Side-chain substitutions in a minibinder against a fungal SSCRP protein

The starting design is a helical minibinder of 73 residues that lays its second and third helices against an SSCRP protein from leotiomyceta.

Target sequence: MASEDFVAPLESFPTLQPAFVIKVSIAGQFPCGDIYTGSSLVGVPLGQGTLKSVAGFEPKLDMTLSHGHDWFRIDADKTHARLSVSCIISDKENRSIRLEANGVSQLTPAILGLITGSPDAKTPPFGDGIEQMTITSGHEAYKPLEGMMFACSQRFAISETGQPLAEIRVSRILCGTGDV

Starting design: SSEKDRMRARMHELLDELQNSDEEGARAALSELIQLIIIFRNIIRADDDSPEIKEKFRDIQSEFNRILEKLAS

Predicted starting complex, target first:
Amino acid sequence: MASEDFVAPLESFPTLQPAFVIKVSIAGQFPCGDIYTGSSLVGVPLGQGTLKSVAGFEPKLDMTLSHGHDWFRIDADKTHARLSVSCIISDKENRSIRLEANGVSQLTPAILGLITGSPDAKTPPFGDGIEQMTITSGHEAYKPLEGMMFACSQRFAISETGQPLAEIRVSRILCGTGDV
Amino acid sequence: SSEKDRMRARMHELLDELQNSDEEGARAALSELIQLIIIFRNIIRADDDSPEIKEKFRDIQSEFNRILEKLAS
């Protein structure tokens, strides 16, 4: 058996449930320079955005961005960047949630081209960026989200009108169960 | 303006350094070039610069990406 080193399988690893999709525009980029850690800091205000739940996820979400910002840090070796995002997202009744995310993205030529505004920039496939996310809200409709944690696939993208944006696929992290 | 001309000249120098330097020099050029491209874009947007200046800048943005793709291959 090619599995001589096989260890009896452990269980209780977390799994993922698709939850919602976020699309947000990039409203600007403000270089803060090289900071004390050796990374480059860029302030990135977010513009228009939507958050919509996928089928089967509860609570049902259909919301728009009210305010948001990403503190984008490009590593000194220029291979990765770190995302630190805080957003206020609101429904049509002006009930808001606070969304906080932290993550890492590879800095591929496609992503660097998009960040620096190359006229040839194209939306790369997902696979380069990942985030963790939490949500805060006191509104009864959204309080269940405070008991959840989320994992995100993130990419930078170009809209059909040529506007830079971020696309995020968000899954709820489900706790593993069992005795092993 | 002469400041924008100096900035574009610097960006071209950095593009050359990115292609032609050793690993340490290329990384330094990459770092400065990313920041300078973003800064220059903010400046030409704020000043509502001419199509000619914007076209010359688009050429720099395109060349930067081309060099990155070549180096990654």
């Amino acid at each position: 058996m090619a599995s001589e080193d096989f260890v009896a399988p452990l269980e209780s690893f977390p799994t993922l449930q698709p939850a919602f999709v976020i699309k947000v525009s990039i409203a600007g980029q403000f270089p803060c320079g090289d900071i004390y850690t050796g990374s480059s800091l860029v302030g990135v205000p977010l513009g228009q955005g939507t958050l919509k739940s996928v089928a089967g996820f509860e609570p049902k979400l259909d919301m728009t961005l009210s305010h948001g910002h990403d503190w984008f840090r490009i590593d000194a070796d220029k291979t990765h960047a770190r995302l630190s995002v805080s957003c206020i997202i609101s429904d049509k009744e002006n009930r808001s949630i606070r969304l906080e995310a932290n993550g890492v993205s590879q800095l591929t030529p496609a992503i660097l081209g998009l960040i620096t505004g190359s006229p040839d920039a194209k939306t790369p496939p997902f696979g380069d960026g990942i985030e963790q996310m939490t949500i805060t809200s006191g509104h009864e409709a959204y309080k269940p989200l405070e008991g959840m944690m989320f994992a995100c696939s993130q990419r930078f993208a170009i809209s059909e009108t040529g506007q830079p944006l971020a696309e995020i696929r968000v899954s709820r992290i489900l706790c593993g169960t069992g005795d092993v | 303006s002469s400041e924008k001309d100096r900035m574009r000249a610097r960006m071209h120098e950095l593009l050359d350094e990115l292609q032609n330097s050793d690993e340490e020099g290329a990384r330094a050029a990459l770092s400065e070039l990313i920041q300078l491209i973003i800064i220059f874009r903010n400046i030409i947007r704020a000043d509502d610069d001419s199509p000619e200046i914007k076209e010359k800048f688009r050429d720099i943005q395109s060349e930067f990406n081309r060099i990155l793709e070549k180096l990654a291959s």

Binder helix 2 runs from the target loop bearing D77 and K78 to the target's Q29 and P31. Helix 3 follows a target helix from P109 to T116, and the loop beyond it. All structures and outcomes here are computed predictions, and none has been tested by experiment.

The first trial makes R41V in binder helix 2, replacing an arginine that hydrogen-bonds to the backbone of target I115. The predicted affinity moves sharply downward. Valine only grazes target T116, and its inability to form that bond probably explains the loss.

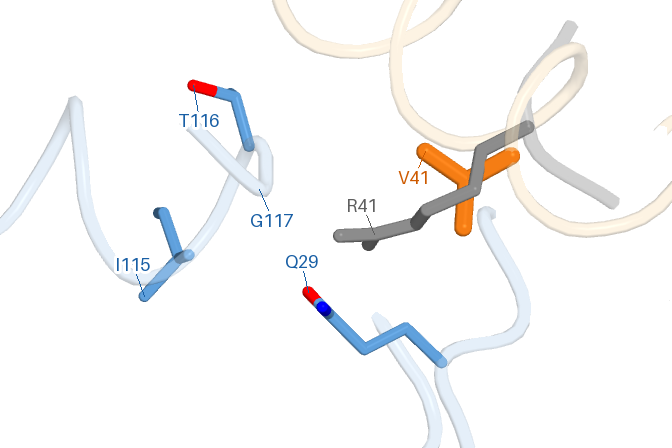
R41V beside target Q29, I115, T116 and G117, with the old side chain gray, the new one orange and target residues blue. Each close-up shows one of several predicted models, with close polar atoms joined by dashes; the text goes by what most predictions agree on, which may be fewer bonds.

The second trial combines N42V and E69L. Binder N42, in helix 2, hydrogen-bonds to the backbone of target Q29, while E69, in helix 3, rests on target P109. The mutant's modelled binding is greatly diminished. The valine lies against target P31 without the bond, and the leucine hardly reaches P109. Either change could be responsible.

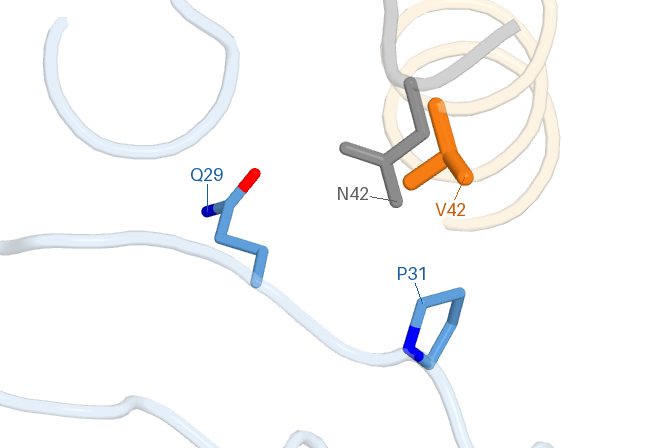
N42V with target Q29 and P31.

The third trial, F64Y, adds a hydroxyl to a helix 3 ring that sits on target T116. The computed change in binding is a large decrease. The variant cannot be placed reliably on the target, so no contacts explain this, though a hydroxyl may be costly to bury here.

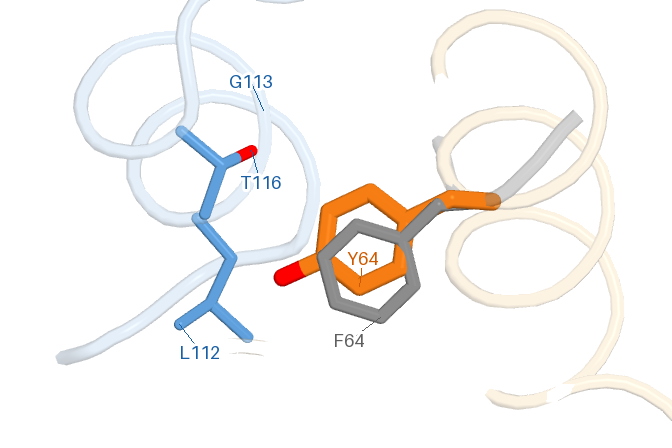
F64Y with target L112, G113 and T116.

The fourth trial makes N42I alone, again replacing the binder's link to the backbone of target Q29. The expected affinity falls steeply, and no dependable bound arrangement emerges. As with valine, the side chain offers no hydrogen bond, which suggests that the asparagine's amide matters.

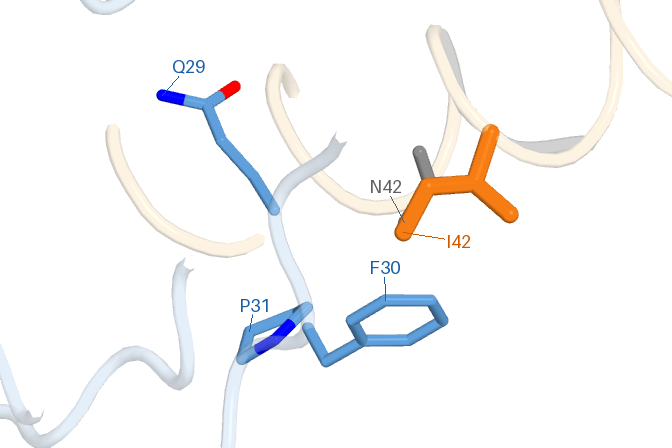
N42I with target Q29, F30 and P31.

The fifth trial pairs S31G with L68V. Binder S31, in helix 2, hydrogen-bonds to target K78, and L68, in helix 3, lies against target P109 and L112. Predicted binding is enhanced in this mutant, which becomes the best design so far. Glycine gives up the bond, while valine keeps both partners. Binder R27, I34 and F64 gain contacts with target K78, T116 and L112, respectively. Smaller side chains may let the helices settle closer, but neither substitution can be credited alone.

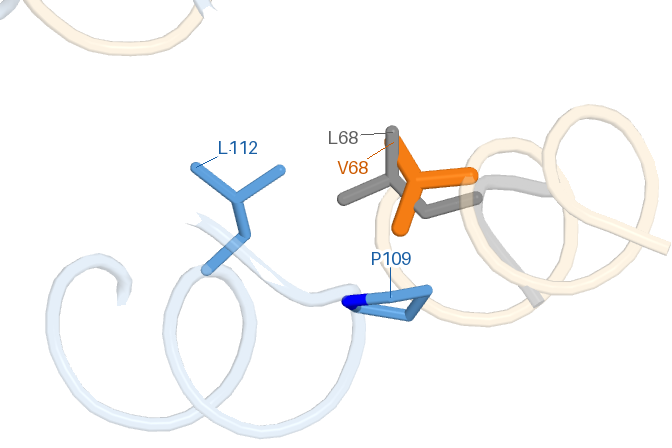
L68V with target P109 and L112.

The sixth trial adds I38F in helix 2, where the isoleucine touches target Q29 and P31. The computed result is an increase in binding, and the substitution is carried forward. The ring keeps those partners and also reaches target V42, I115 and T116, while binder R41 gains a hydrogen bond to Q29. Bridging this largely nonpolar surface between the target's strands and helix apparently outweighs contacts lost at binder I34, N65 and V68.

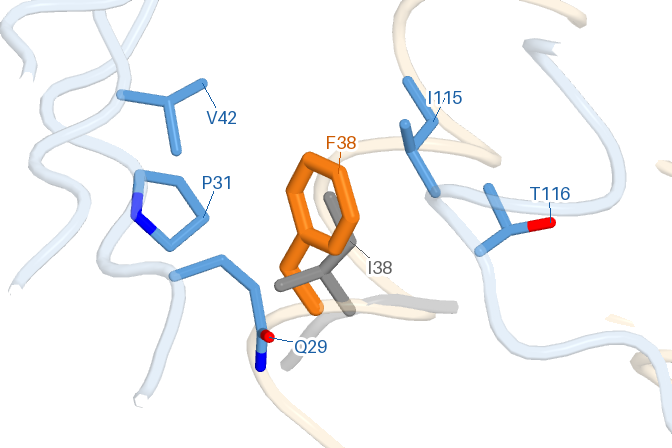
I38F with target Q29, P31, V42, I115 and T116.

The seventh trial, R27Q, changes a helix 2 arginine that leans on target D77. The predicted affinity hardly moves, and arginine is retained. Glutamine leans on D77 too, so the positive charge seems to contribute little despite its acidic neighbour.

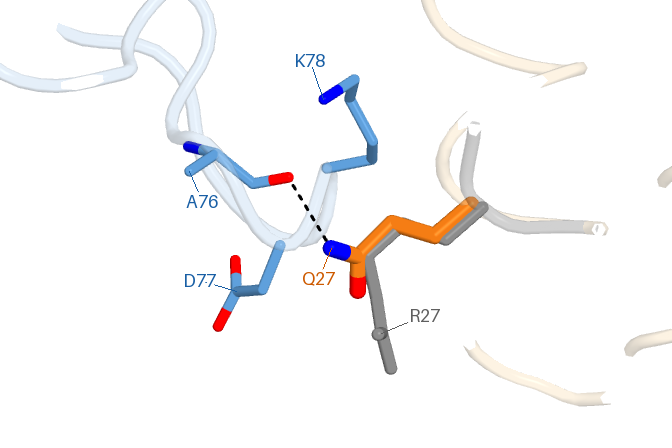
R27Q with target A76, D77 and K78.

The eighth trial, L30F, enlarges a helix 2 residue lying against target K78. The mutant's computed binding is much diminished. The ring keeps K78 and reaches target L112, but binder F64 loses L112, F38 loses target I115, and R27 loses target D77. The extra bulk may disturb better packing nearby.

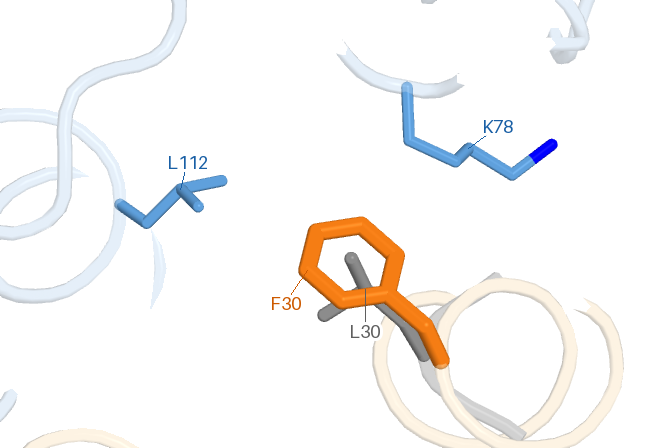
L30F with target K78 and L112.

The ninth trial combines N42L and R58W. Binder N42 bonds to the backbone of target Q29 and touches target F30, while R58, in helix 3, only brushes target P119. The modelled change in binding is a large decrease, with no trustworthy placement of the binder. The two effects cannot be separated, although the result agrees with the earlier nonpolar replacements of N42.

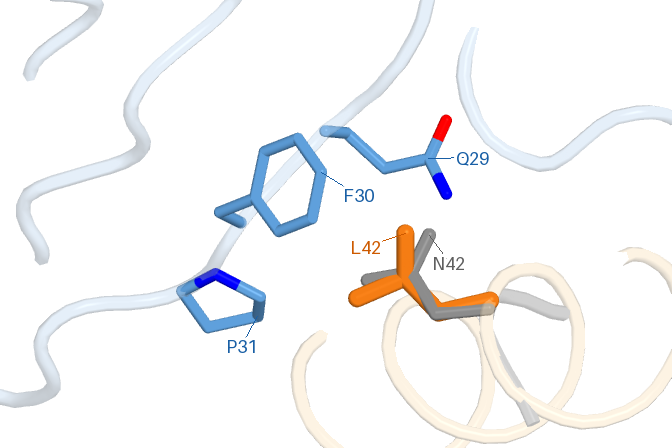
N42L, laid onto the earlier design's pose, with target Q29, F30 and P31.

The tenth trial makes I37Q in helix 2, where isoleucine rests against target T116. The predicted affinity moves far downward. The bound geometry is too uncertain to interpret, but a polar amide is plausibly a poor substitute for hydrocarbon beside the threonine's methyl group.

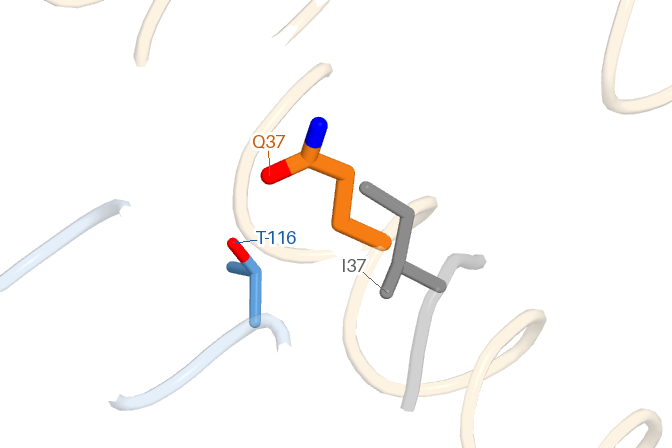
I37Q with target T116.

The eleventh trial makes F64N and E69I in helix 3. The phenylalanine now covers target L112 and T116, and the glutamate meets target P109. Expected binding is strongly diminished in the double mutant. Asparagine only skims T116, isoleucine only skims P109, and binder F38 loses target I115 and T116. Removal of the ring is a likely cause, though it is not isolated here.

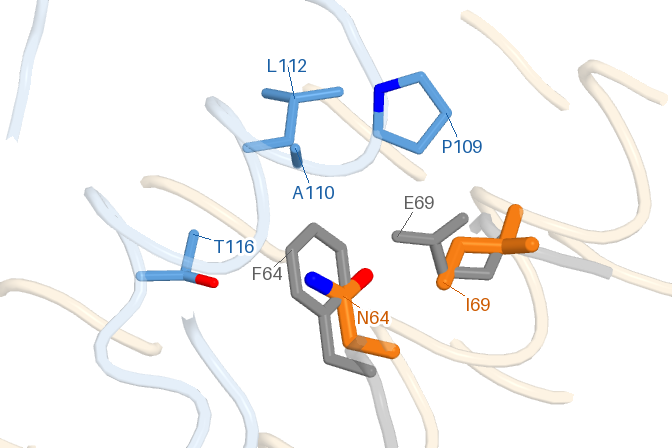
F64N and E69I with target P109, A110, L112 and T116.

The twelfth trial, N65L, replaces a helix 3 asparagine that touches target G113 and S118 and hydrogen-bonds to the latter. The predicted change in binding is an increase, and leucine joins the best design so far. It gives up the bond, keeps both neighbours and reaches target D120. Binder Q61 also settles against S118, while E69 slips from target P109. Because glycine has no side chain, G113 probably leaves a shallow surface that leucine covers well.

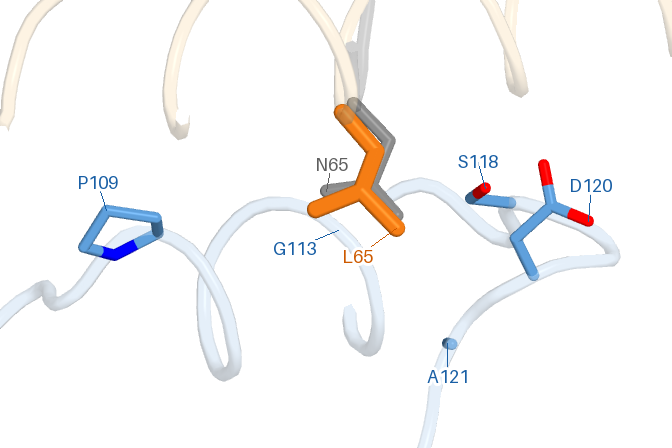
N65L with target P109, G113, S118, D120 and A121.

The thirteenth trial, I34R, alters a helix 2 residue in light contact with target I74, L112 and T116. The modelled affinity drops sharply, and no convincing complex is obtained. A long, charged side chain probably fits badly in these mostly nonpolar surroundings, however little the isoleucine appears to touch.

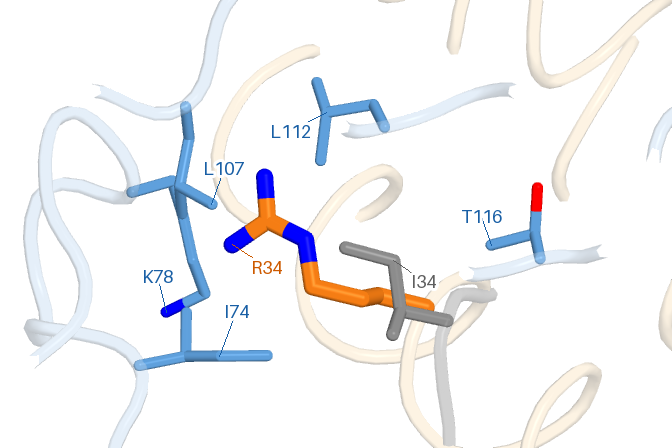
I34R, laid onto the earlier design's pose, with target I74, K78, L107, L112 and T116.

The fourteenth trial, F64I, exchanges the binder ring over target L112 and T116 for a branched aliphatic group. The mutant's predicted binding is diminished. Isoleucine keeps T116 but misses L112, and binder F38 again loses target I115 and T116. Together with the tyrosine and asparagine variants, this suggests that the site needs both the reach and the nonpolar character of phenylalanine.

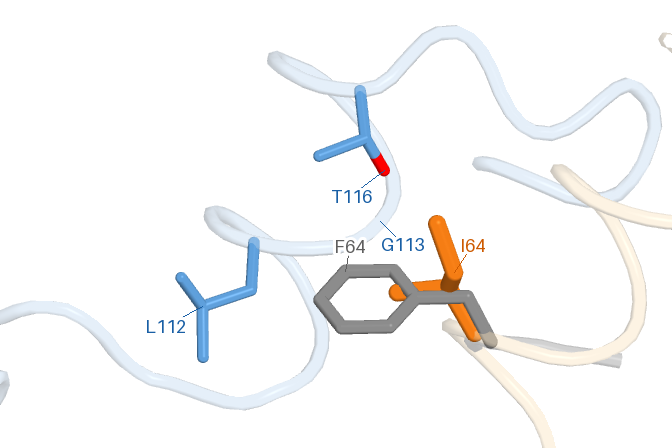
F64I with target L112, G113 and T116.

The fifteenth trial combines I34L and S62D. Binder I34 grazes target I74, L112 and T116, while S62, in helix 3, rests on target P119 and hydrogen-bonds to target D120. The computed change in binding is a decrease. Leucine settles on L112. Aspartate keeps P119 and bonds to target S118, but brings its negative charge close to D120. Repulsion is a plausible cause, though the leucine may share responsibility.

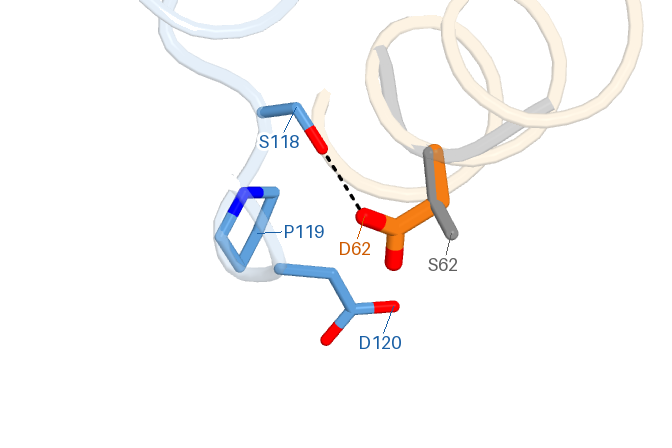
S62D with target S118, P119 and D120.

The sixteenth trial, Q61L, replaces a helix 3 glutamine that hydrogen-bonds to the backbone of target T116 and G117 and lies along G117 and S118. The expected affinity stays about level, and glutamine is retained. Leucine loses those bonds but keeps the packing and a bond from its own backbone to S118, while binder R41 shifts its bond from the backbone of target I115 to that of T116. These contacts may make up the difference.

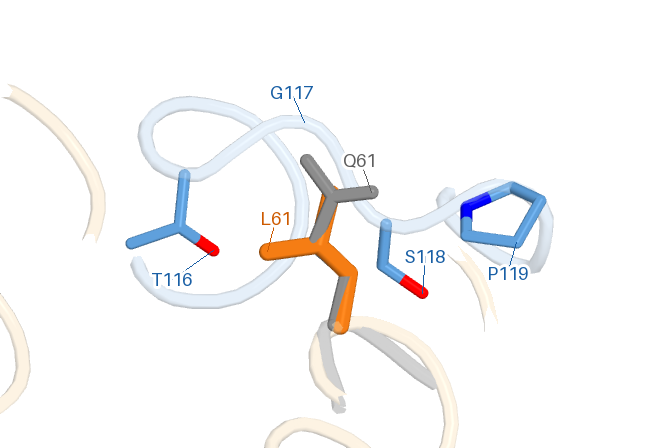
Q61L with target T116, G117, S118 and P119.

The seventeenth trial, E69K, reverses the charge of a helix 3 residue that now scarcely meets target P109. Modelled binding is essentially preserved in the mutant, which is not carried forward. Lysine makes equally slight contact, as would suit a position at the rim of the interface.

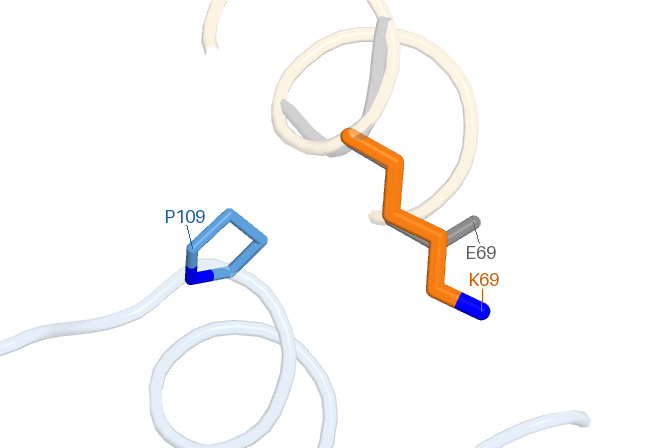
E69K with target P109.

The eighteenth trial, R27E, reverses the charge of the binder arginine lying against target D77 and K78. No appreciable change in binding is predicted, and arginine stays. Glutamate still touches D77, though no longer K78. As with glutamine, charge seems unimportant here, perhaps because water screens it.

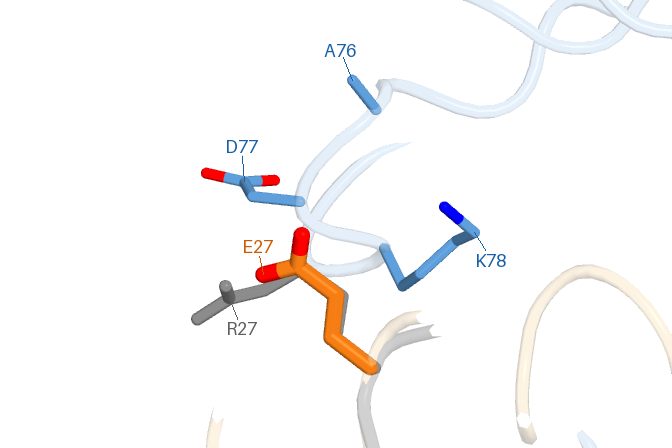
R27E with target A76, D77 and K78.

The best design overall carries S31G, I38F, N65L and L68V. It is predicted to bind far better than the starting design, and its interface is modelled with confidence.

Final design: SSEKDRMRARMHELLDELQNSDEEGARAALGELIQLIFIFRNIIRADDDSPEIKEKFRDIQSEFLRIVEKLAS

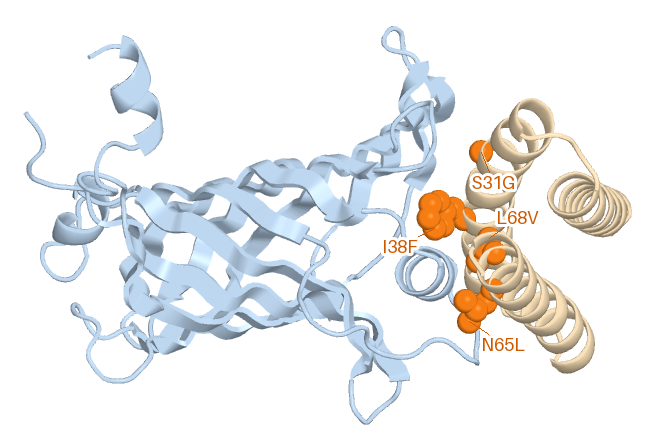
The final complex, with the target pale blue, the binder pale orange and the side chains that differ from the start as orange spheres.

The predictions favor a binder that covers the target helix around L112, G113, I115 and T116 with closely fitted nonpolar side chains. On the binder, that means phenylalanine at 38 to reach across to the target's strands, phenylalanine at 64, leucine at 65, and isoleucines at 34 and 37. Beside this core they favor R41 and N42, which hydrogen-bond to the target backbone. Glycine at 31 and valine at 68 are favored as a pair, while binder positions 27, 61 and 69 tolerate the single substitutions tried.

The same predictions argue against nonpolar replacements at binder positions 41 and 42, polar or charged groups at 34, 37 and 64, a smaller side chain at 64, and aromatic bulk at 30. With less certainty, they also discourage a negative charge at 62, next to target D120.